# Mutating a nanobody against HypA

The target is the hydrogenase maturation factor HypA from Youngiibacter.

Target sequence: MHELPLTHRIFAQAMKAAEENGAVRIDAVYLKVGEMRDFIEEITQKYWDHISKGTIAEGAKVRFIRVPAAAGCSSCGEIFNFDWRSKAVTICPKCGSTDAALYSGSELEVVRIAIV

Starting nanobody, numbered sequentially along the chain: QVQLVESGGGPVEAGGSLRLSCAASGRTFNINAMAWFRQAPGKEREFLSVLQLKFDDASIADSVKGRFTMSRDPAKITVYLQMNGLKPEDTAVYYCAADSGDDNIVRLSPSDYDDWGQGTQVTVSS

The predicted pose of the binder on its target:
């Protein structure tokens, strides 16, 4: 399962942040997950529960903050949501250019933790 | 120095609603999060909710989820606690607290907050 190695990285990030802030327990981890990532919150929680046993992170809730798939137009700078599953060419709604680059939607990072 | 002033408390009948306000003033540019706590007679301060100002995102304690909602005024550093379906067990002094100068850490312990209001009494009659 591709979630397990990535869940280990997320766990390490959360533990480092908790240690740096003197935490005695992690209550929640907020994970920014781009729409284009094929991550399932329930499965990630199961992997987290396994990895965190015996640590201050045991029992913490992993909560997803979803980020939409968006493109940035290279011609006019417009940022727009797009259907990342579609084979249709991506067209800027402002200027009509087909020259666009990914702006968001591939994120996987810890952005917040709730600690005690 | 940050000053916090709670308002909107008072007596209310069971099943009723109240909206508490907390206005921040002073050196507010460093405020990262604002939180609500309460203290019932003879008990420790209990975490209720925290709102991250940068993200406009609130966390609510499980014990009041579905009944209490935290929000903010987008124009100023003021937060609200909407309390619905109030019960006698909700009787307490309600406190506003502010977390300043920290990064993306949501703090659930009262001891982690430096700035506190004086509190507003909520009394729920049966």
């Amino acid at each position: 399962m591709h979630e397990l190695p990535l869940t280990h990285r997320i766990f390490a990030q959360a533990m480092k942040a908790a240690e740096e802030n003197g935490a005695v327990r992690i209550d929640a981890v907020y994970l920014k997950v781009g729409e284009m990532r094929d991550f399932i919150e329930e499965i990630t929680q199961k992997y987290w529960d396994h990895i965190s046993k015996g640590t201050i992170a045991e029992g913490a809730k992993v909560r997803f903050i979803r980020v939409p798939a968006a493109a940035g137009c290279s011609s006019c700078g417009e940022i727009f949501n797009f259907d990342w599953r579609s084979k249709a060419v991506t067209i800027c709604p402002k200027c009509g250019s087909t020259d666009a680059a990914l702006y968001s939607g591939s994120e996987l990072e810890v952005v917040r933790i709730a600690i005690v | 120095q940050v000053q916090l002033v709670e308002s909107g408390g008072g007596p209310v009948e069971a099943g009723g609603s109240l909206r508490l306000s907390c206005a921040a003033s002073g050196r507010t540019f460093n405020i990262n999060a604002m939180a609500w706590f309460r203290q019932a007679p003879g008990k420790e301060r209990e975490f209720l909710s925290v709102l991250q100002l940068k993200f406009d995102d609130a966390s609510i304690a499980d014990s009041v989820k579905g009944r209490f909602t935290m929000s903010r005024d987008p124009a100023k550093i003021t937060v609200y606690l909407q309390m619905n379906g109030l019960k006698p067990e909700d009787t307490a002094v309600y406190y506003c607290a502010a977390d300043s100068g920290d990064d993306n850490i949501v703090r659930l312990s009262p001891s982690d907050y430096d700035d506190w209001g004086q509190g507003t009494q909520v009394t729920v009659s049966s």

All structures and outcomes here come from computational prediction, and none has been measured in an assay.

## Step 1: V106L

Problem: The nanobody's V106, in CDR3, rests against the target's A114 and forms backbone hydrogen bonds with its I113 and I115. What happens when this side chain grows by one carbon?

Solution: V106L is disfavored by the calculation, so the starting design remains the baseline. The variant has no reliably predicted position on the target, which leaves no contacts to explain the result.

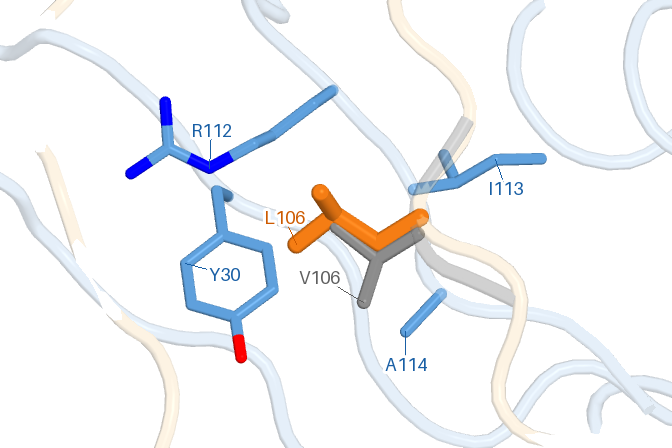
V106L beside target Y30, R112, I113 and A114, with the old side chain in gray, the new one in orange and target residues in blue. Throughout, dashed lines are the polar contacts of just the one model drawn; some don't hold up in repeat predictions, and the text doesn't count them.

## Step 2: N32S, S59E, V106L and D112S

Problem: The nanobody's N32 (CDR1) and D112 (CDR3) make no steady contact with the target. Its S59 (CDR2) only grazes target Y30, and its V106 lies against target A114. How do the four mutations fare together?

Solution: The variant is expected to be a much stronger binder and becomes the baseline, carrying all four mutations forward. The new E59 forms a salt bridge with target R63, hydrogen bonds to target Y30, and lies against that ring and target A114. The nanobody's L106 keeps the backbone bonds and now reaches target Y30, which also gains packing from nanobody D57 and a hydrogen bond with the backbone of nanobody A58.

Neither new serine makes steady contact. The gain plausibly comes from CDR2 and CDR3 closing around the target's tyrosine, but this step cannot assign it to any one mutation.

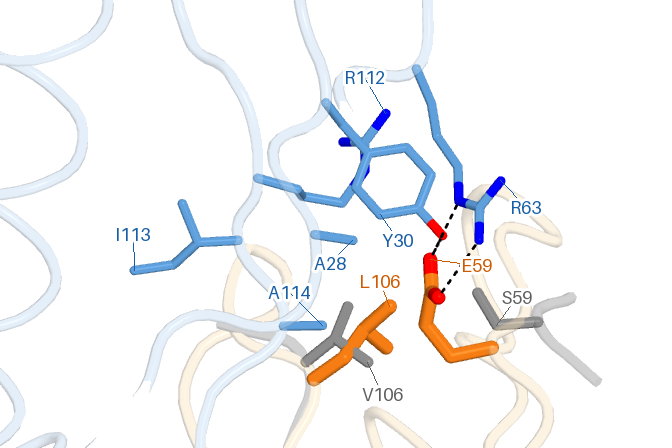
V106L and S59E with target A28, Y30, R63, R112, I113 and A114.

## Step 3: F55N, D57T, E59S and I105L

Problem: In CDR2, F55 leans on target R112, while D57 and E59 form salt bridges with target R112 and R63, respectively. In CDR3, I105 sits against target N21, I113 and I115. What follows from three neutral polar residues in CDR2 and a leucine at 105?

Solution: The combination is computed to be very unfavorable, and the baseline stands. The nanobody docks differently: its T57 touches target N21, its S59 hydrogen bonds to target E20 and N21, and its L105 moves onto target R112 and A114. Its N55 finds no steady partner. Losing both salt bridges may release CDR2 from its site, though the four effects cannot be separated.

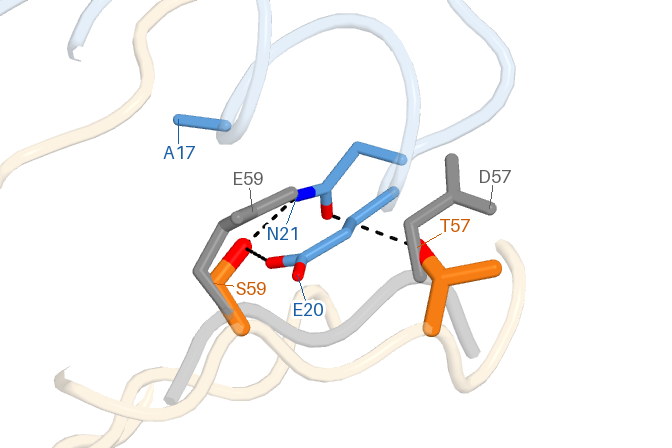
E59S and D57T near target A17, E20 and N21, with the baseline nanobody overlaid on the variant's pose.

## Step 4: E59S

Problem: The nanobody's E59 touches target Y30 and A114 and pairs with target R63. What does returning it to serine do when nothing else changes?

Solution: The calculation strongly disfavors E59S, so glutamate stays. No dependable complex is predicted for the variant. This isolates E59 as important to the baseline, probably because serine has neither the charge to pair with the target's arginine nor the length to lie along its tyrosine.

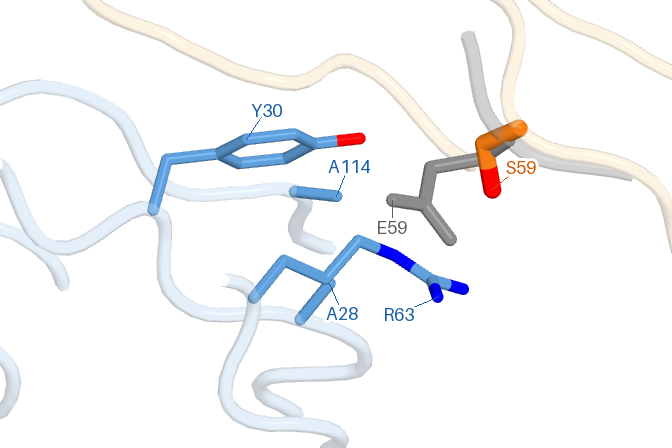
E59S overlaid on the baseline pose, with target A28, Y30, R63 and A114.

## Step 5: F55M

Problem: The ring of the nanobody's F55 lies against target R112. How does methionine, also hydrophobic but flexible, compare?

Solution: A much weaker binder is expected, and F55 is kept. The prediction cannot place the variant with confidence. A flat aromatic ring can interact favorably with arginine's charged group, and methionine may be a poor substitute for that surface.

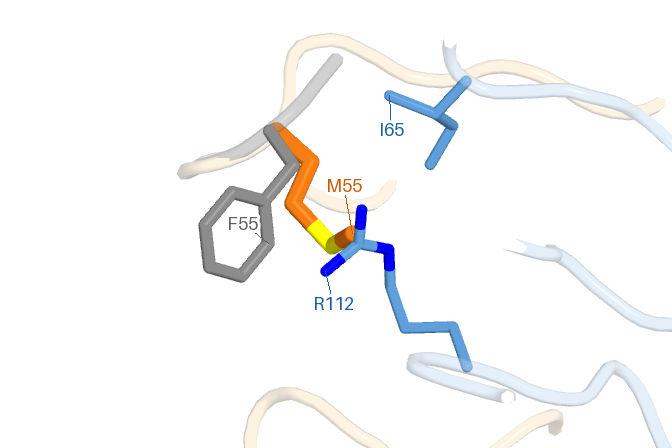
F55M overlaid on the baseline pose, with target I65 and R112.

## Step 6: N30S

Problem: The nanobody's N30, in CDR1, has no steady partner on the target. What is the effect of a smaller polar residue?

Solution: N30S is computed to be roughly neutral and is not carried forward. The serine makes no steady contact either, consistent with a mild exchange outside the interface.

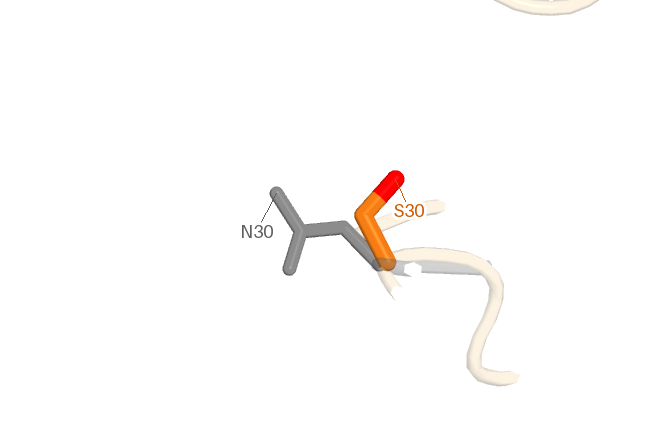
N30S, with no target residue close enough to be drawn.

## Step 7: D57W, A58M, R107I and L108I

Problem: In CDR2, D57 pairs with target R112, and the backbone of A58 hydrogen bonds to target Y30. In CDR3, R107 hydrogen bonds to target N21, while L108 touches target D27, I115 and V116. How does the design respond to new hydrophobic side chains at all four positions?

Solution: This set is heavily disfavored by the calculation and leaves the baseline unchanged. No trustworthy arrangement of the two proteins emerges. Removing a salt bridge and adding bulk near target Y30 could both be costly, but no single mutation can be blamed.

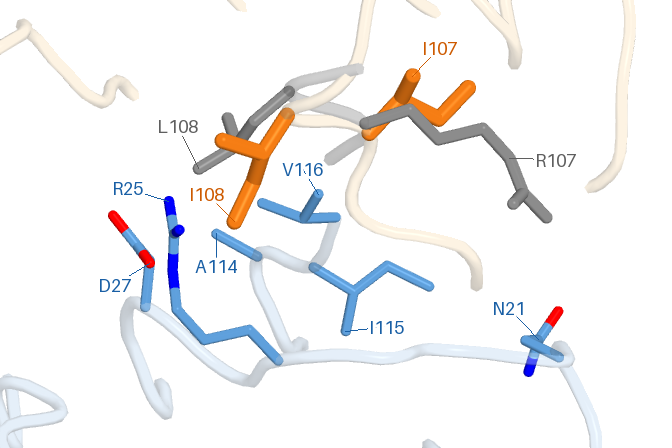
L108I and R107I overlaid on the baseline pose, with target N21, D27, I115 and V116.

## Step 8: F29S

Problem: The nanobody's F29 is a large aromatic residue in CDR1 with no lasting target contact. What happens when it becomes a small, polar serine?

Solution: F29S is favored by the calculation and joins the baseline. The serine has no lasting target contact either, so the contacts do not explain the gain. An indirect effect on the shape of the loop is one possibility.

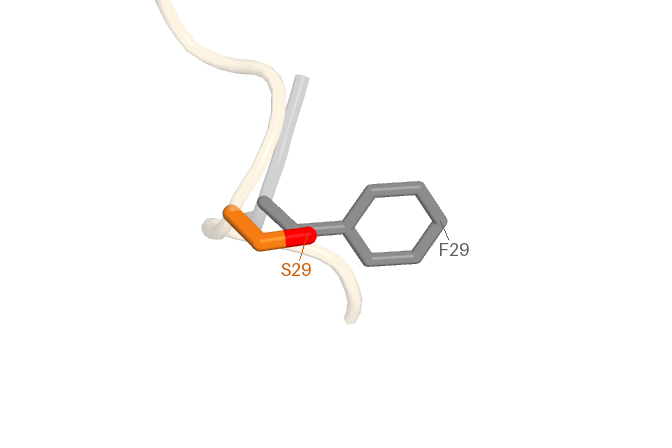
F29S, with no target residue within drawing range.

## Step 9: D57E

Problem: The nanobody's D57 sits against target Y30 and forms a salt bridge with target R112. What comes of keeping the charge and adding one methylene group?

Solution: D57E is computed to be highly unfavorable, so aspartate remains. The variant yields no reliable docking geometry. Negative charge alone appears insufficient here, and the shorter side chain may hold its carboxylate at just the distance the target's arginine needs.

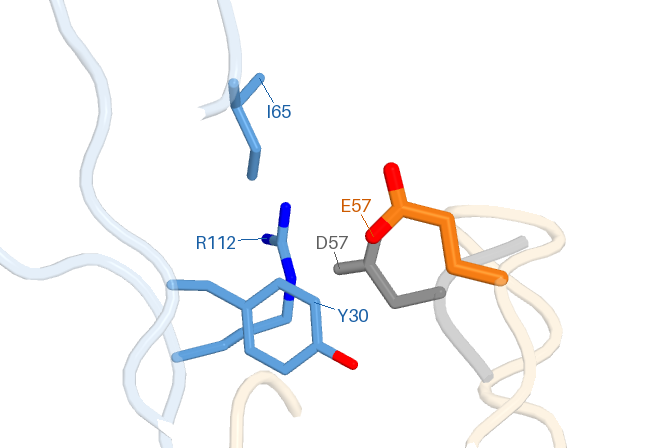
D57E overlaid on the baseline pose, with target Y30, I65 and R112.

## Step 10: L106V

Problem: The nanobody's L106 touches target Y30 and A114, and its backbone bonds to target I113 and I115. How does the original valine fare in the current baseline?

Solution: With valine restored, the design is expected to bind far more weakly, and leucine is retained. The complex is no longer predicted with confidence.

The preference is the reverse of that in step 1, so the value of leucine depends on the rest of the nanobody. Its extra reach may pay off only once CDR2, with E59, is settled against target Y30.

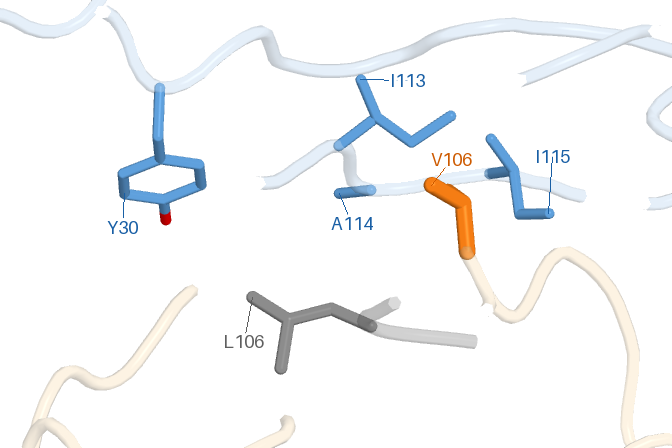
L106V overlaid on the baseline pose, with target Y30, I113, A114 and I115.

## Step 11: F55M

Problem: The nanobody's F55 still rests on target R112. What does methionine do here now that the baseline includes F29S?

Solution: Once again the calculation strongly disfavors F55M, and the baseline is unchanged. As before, the variant finds no well-defined position on the target. The same result in two backgrounds supports the inference that the ring matters beside the target's arginine.

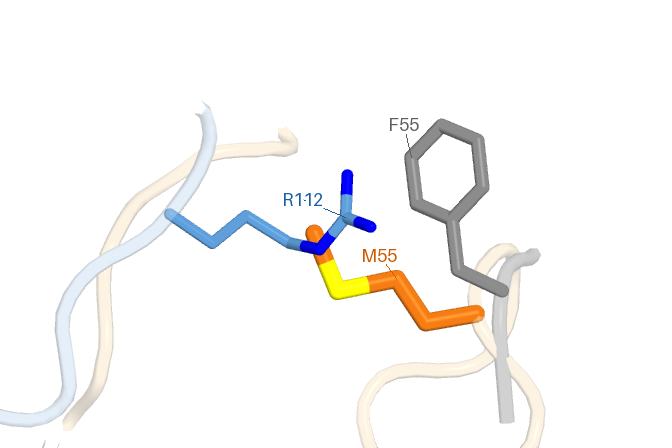
F55M overlaid on the baseline pose, with target R112.

## Step 12: F55Y, D103N, N104L and L108A

Problem: The nanobody's F55 and N104 both lie against target R112, which its D103 only brushes. Its N104 also shares a backbone bond with target I113, and further along CDR3, L108 covers target D27, I115 and V116. What is the net effect of these four mutations?

Solution: Together they are computed to be unfavorable, and none is kept. The nanobody shifts, bringing its Y55 onto target Y30 and I65 and its L104 against target V110 through I113. Its N103 and S32 hydrogen bond to target R112, and its Q52 touches target Y30. Its A108 keeps the backbone bond to target I115 but packs only against target V116.

Nanobody D57 gains a hydrogen bond to target Y30 as nanobody A58 loses one, and both CDR2 salt bridges disappear. The new contacts seem not to make up for these losses.

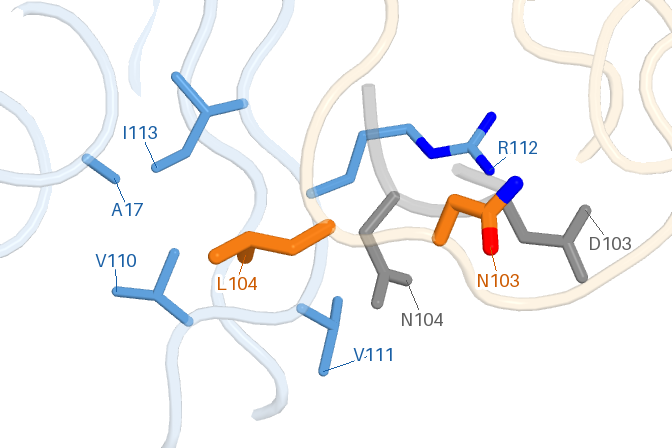
N104L and D103N with target A17, V110, V111, R112 and I113.

## Step 13: D103V

Problem: The nanobody's D103, in CDR3, makes only glancing contact with target R112. What happens when this acid becomes a branched, nonpolar valine?

Solution: A stronger binder is expected, and D103V enters the baseline. Valine's contact with target R112 is just as marginal, so the contacts offer no explanation. Its branched side chain may favor an extended backbone just before the stretch of CDR3 that pairs with the target's strand.

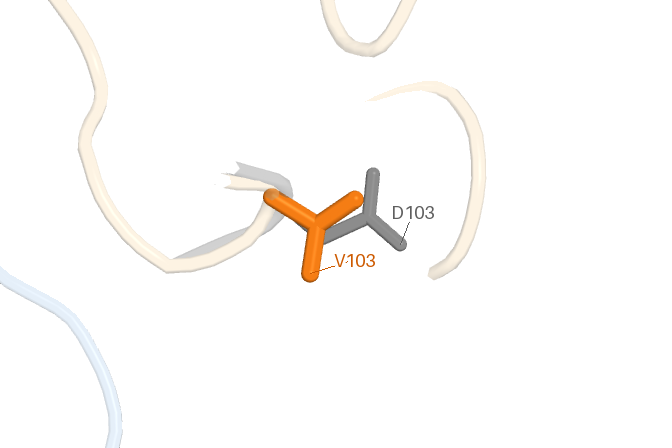
D103V, with no target residue near enough to be shown.

## Step 14: A58I, N104Y, I105T and L106F

Problem: The backbone of the nanobody's A58 bonds to target Y30. In CDR3, N104 touches target R112, I105 touches target N21, I113 and I115, and L106 touches target A114. How do three larger side chains and a polar threonine fare?

Solution: The calculation disfavors this group by a wide margin, so the baseline holds. CDR3 keeps its backbone bonds, and its F106 contacts target Y30, R112 and A114. Its D102 gains a hydrogen bond to target N21, and its R107 now rests on target I115.

However, the nanobody's Y104 no longer packs against target R112, its T105 loses target N21, and both its I58 and its D57 lose target Y30. Added bulk may push part of CDR2 off that tyrosine, although the individual effects are unresolved.

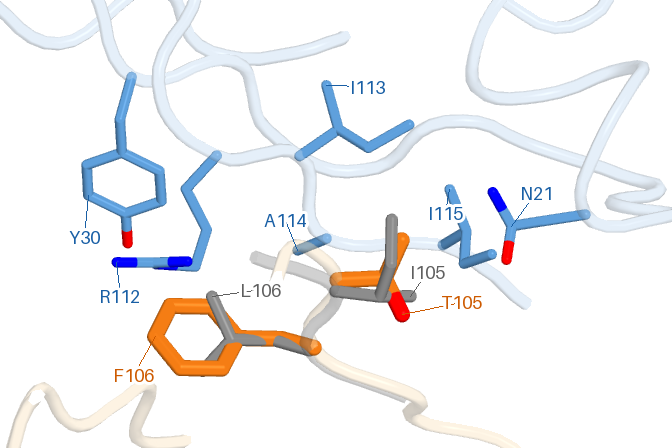
L106F and I105T with target N21, Y30, R112, I113, A114 and I115.

## Step 15: D57Y

Problem: The nanobody's D57 lies against target Y30 and R112 and forms a salt bridge with the latter. What does a neutral aromatic side chain do here?

Solution: D57Y is computed to be very unfavorable and is not adopted. The tyrosine touches target R112 but cannot form the salt bridge. Nanobody F55 also loses that arginine, while target Y30 loses its bond to nanobody A58 and its packing with nanobody E59. Taken with D57E, this suggests that the position needs both a negative charge and a short side chain.

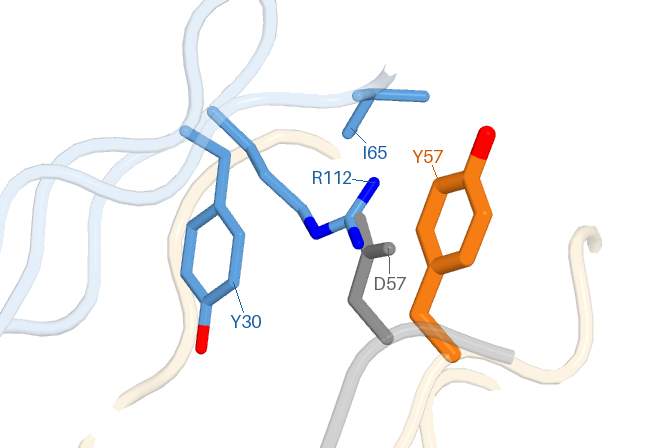
D57Y with target Y30, I65 and R112.

## What the predictions favor

The best design is the baseline from step 13, which carries F29S, N32S, S59E, D103V, V106L and D112S. Its interface is confidently predicted, and it is expected to be a much stronger binder than the starting nanobody.

Final sequence: QVQLVESGGGPVEAGGSLRLSCAASGRTSNISAMAWFRQAPGKEREFLSVLQLKFDDAEIADSVKGRFTMSRDPAKITVYLQMNGLKPEDTAVYYCAADSGDVNILRLSPSSYDDWGQGTQVTVSS

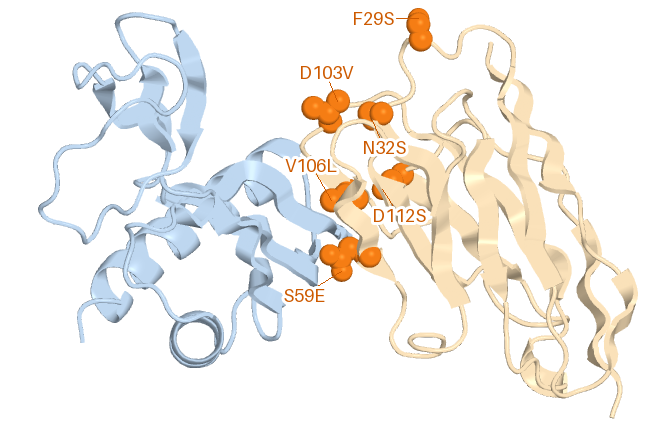
The final complex, with the target in pale blue, the nanobody in pale orange and the side chains that differ from the start as orange spheres.

The predictions favor a binder whose CDR3 residues 104, 106 and 108 pair backbone to backbone with the target strand at I113 and I115. Aliphatic side chains at binder positions 105, 106 and 108 cover that strand, with leucine preferred over valine at 106 once the other step 2 mutations are present. Serine at binder position 29 and valine at 103 are also favored, for reasons the contacts do not reveal.

In CDR2, the calculation favors phenylalanine at 55 and a short acid at 57, both against target R112, and glutamate at 59 to reach target R63 and Y30. The best design also keeps a small alanine at 58, whose backbone bonds to target Y30. The changes to avoid, by these predictions, are removing either acid, lengthening the one at 57, trading the ring at 55 for a flexible chain, and combining mutations that add bulk around target Y30.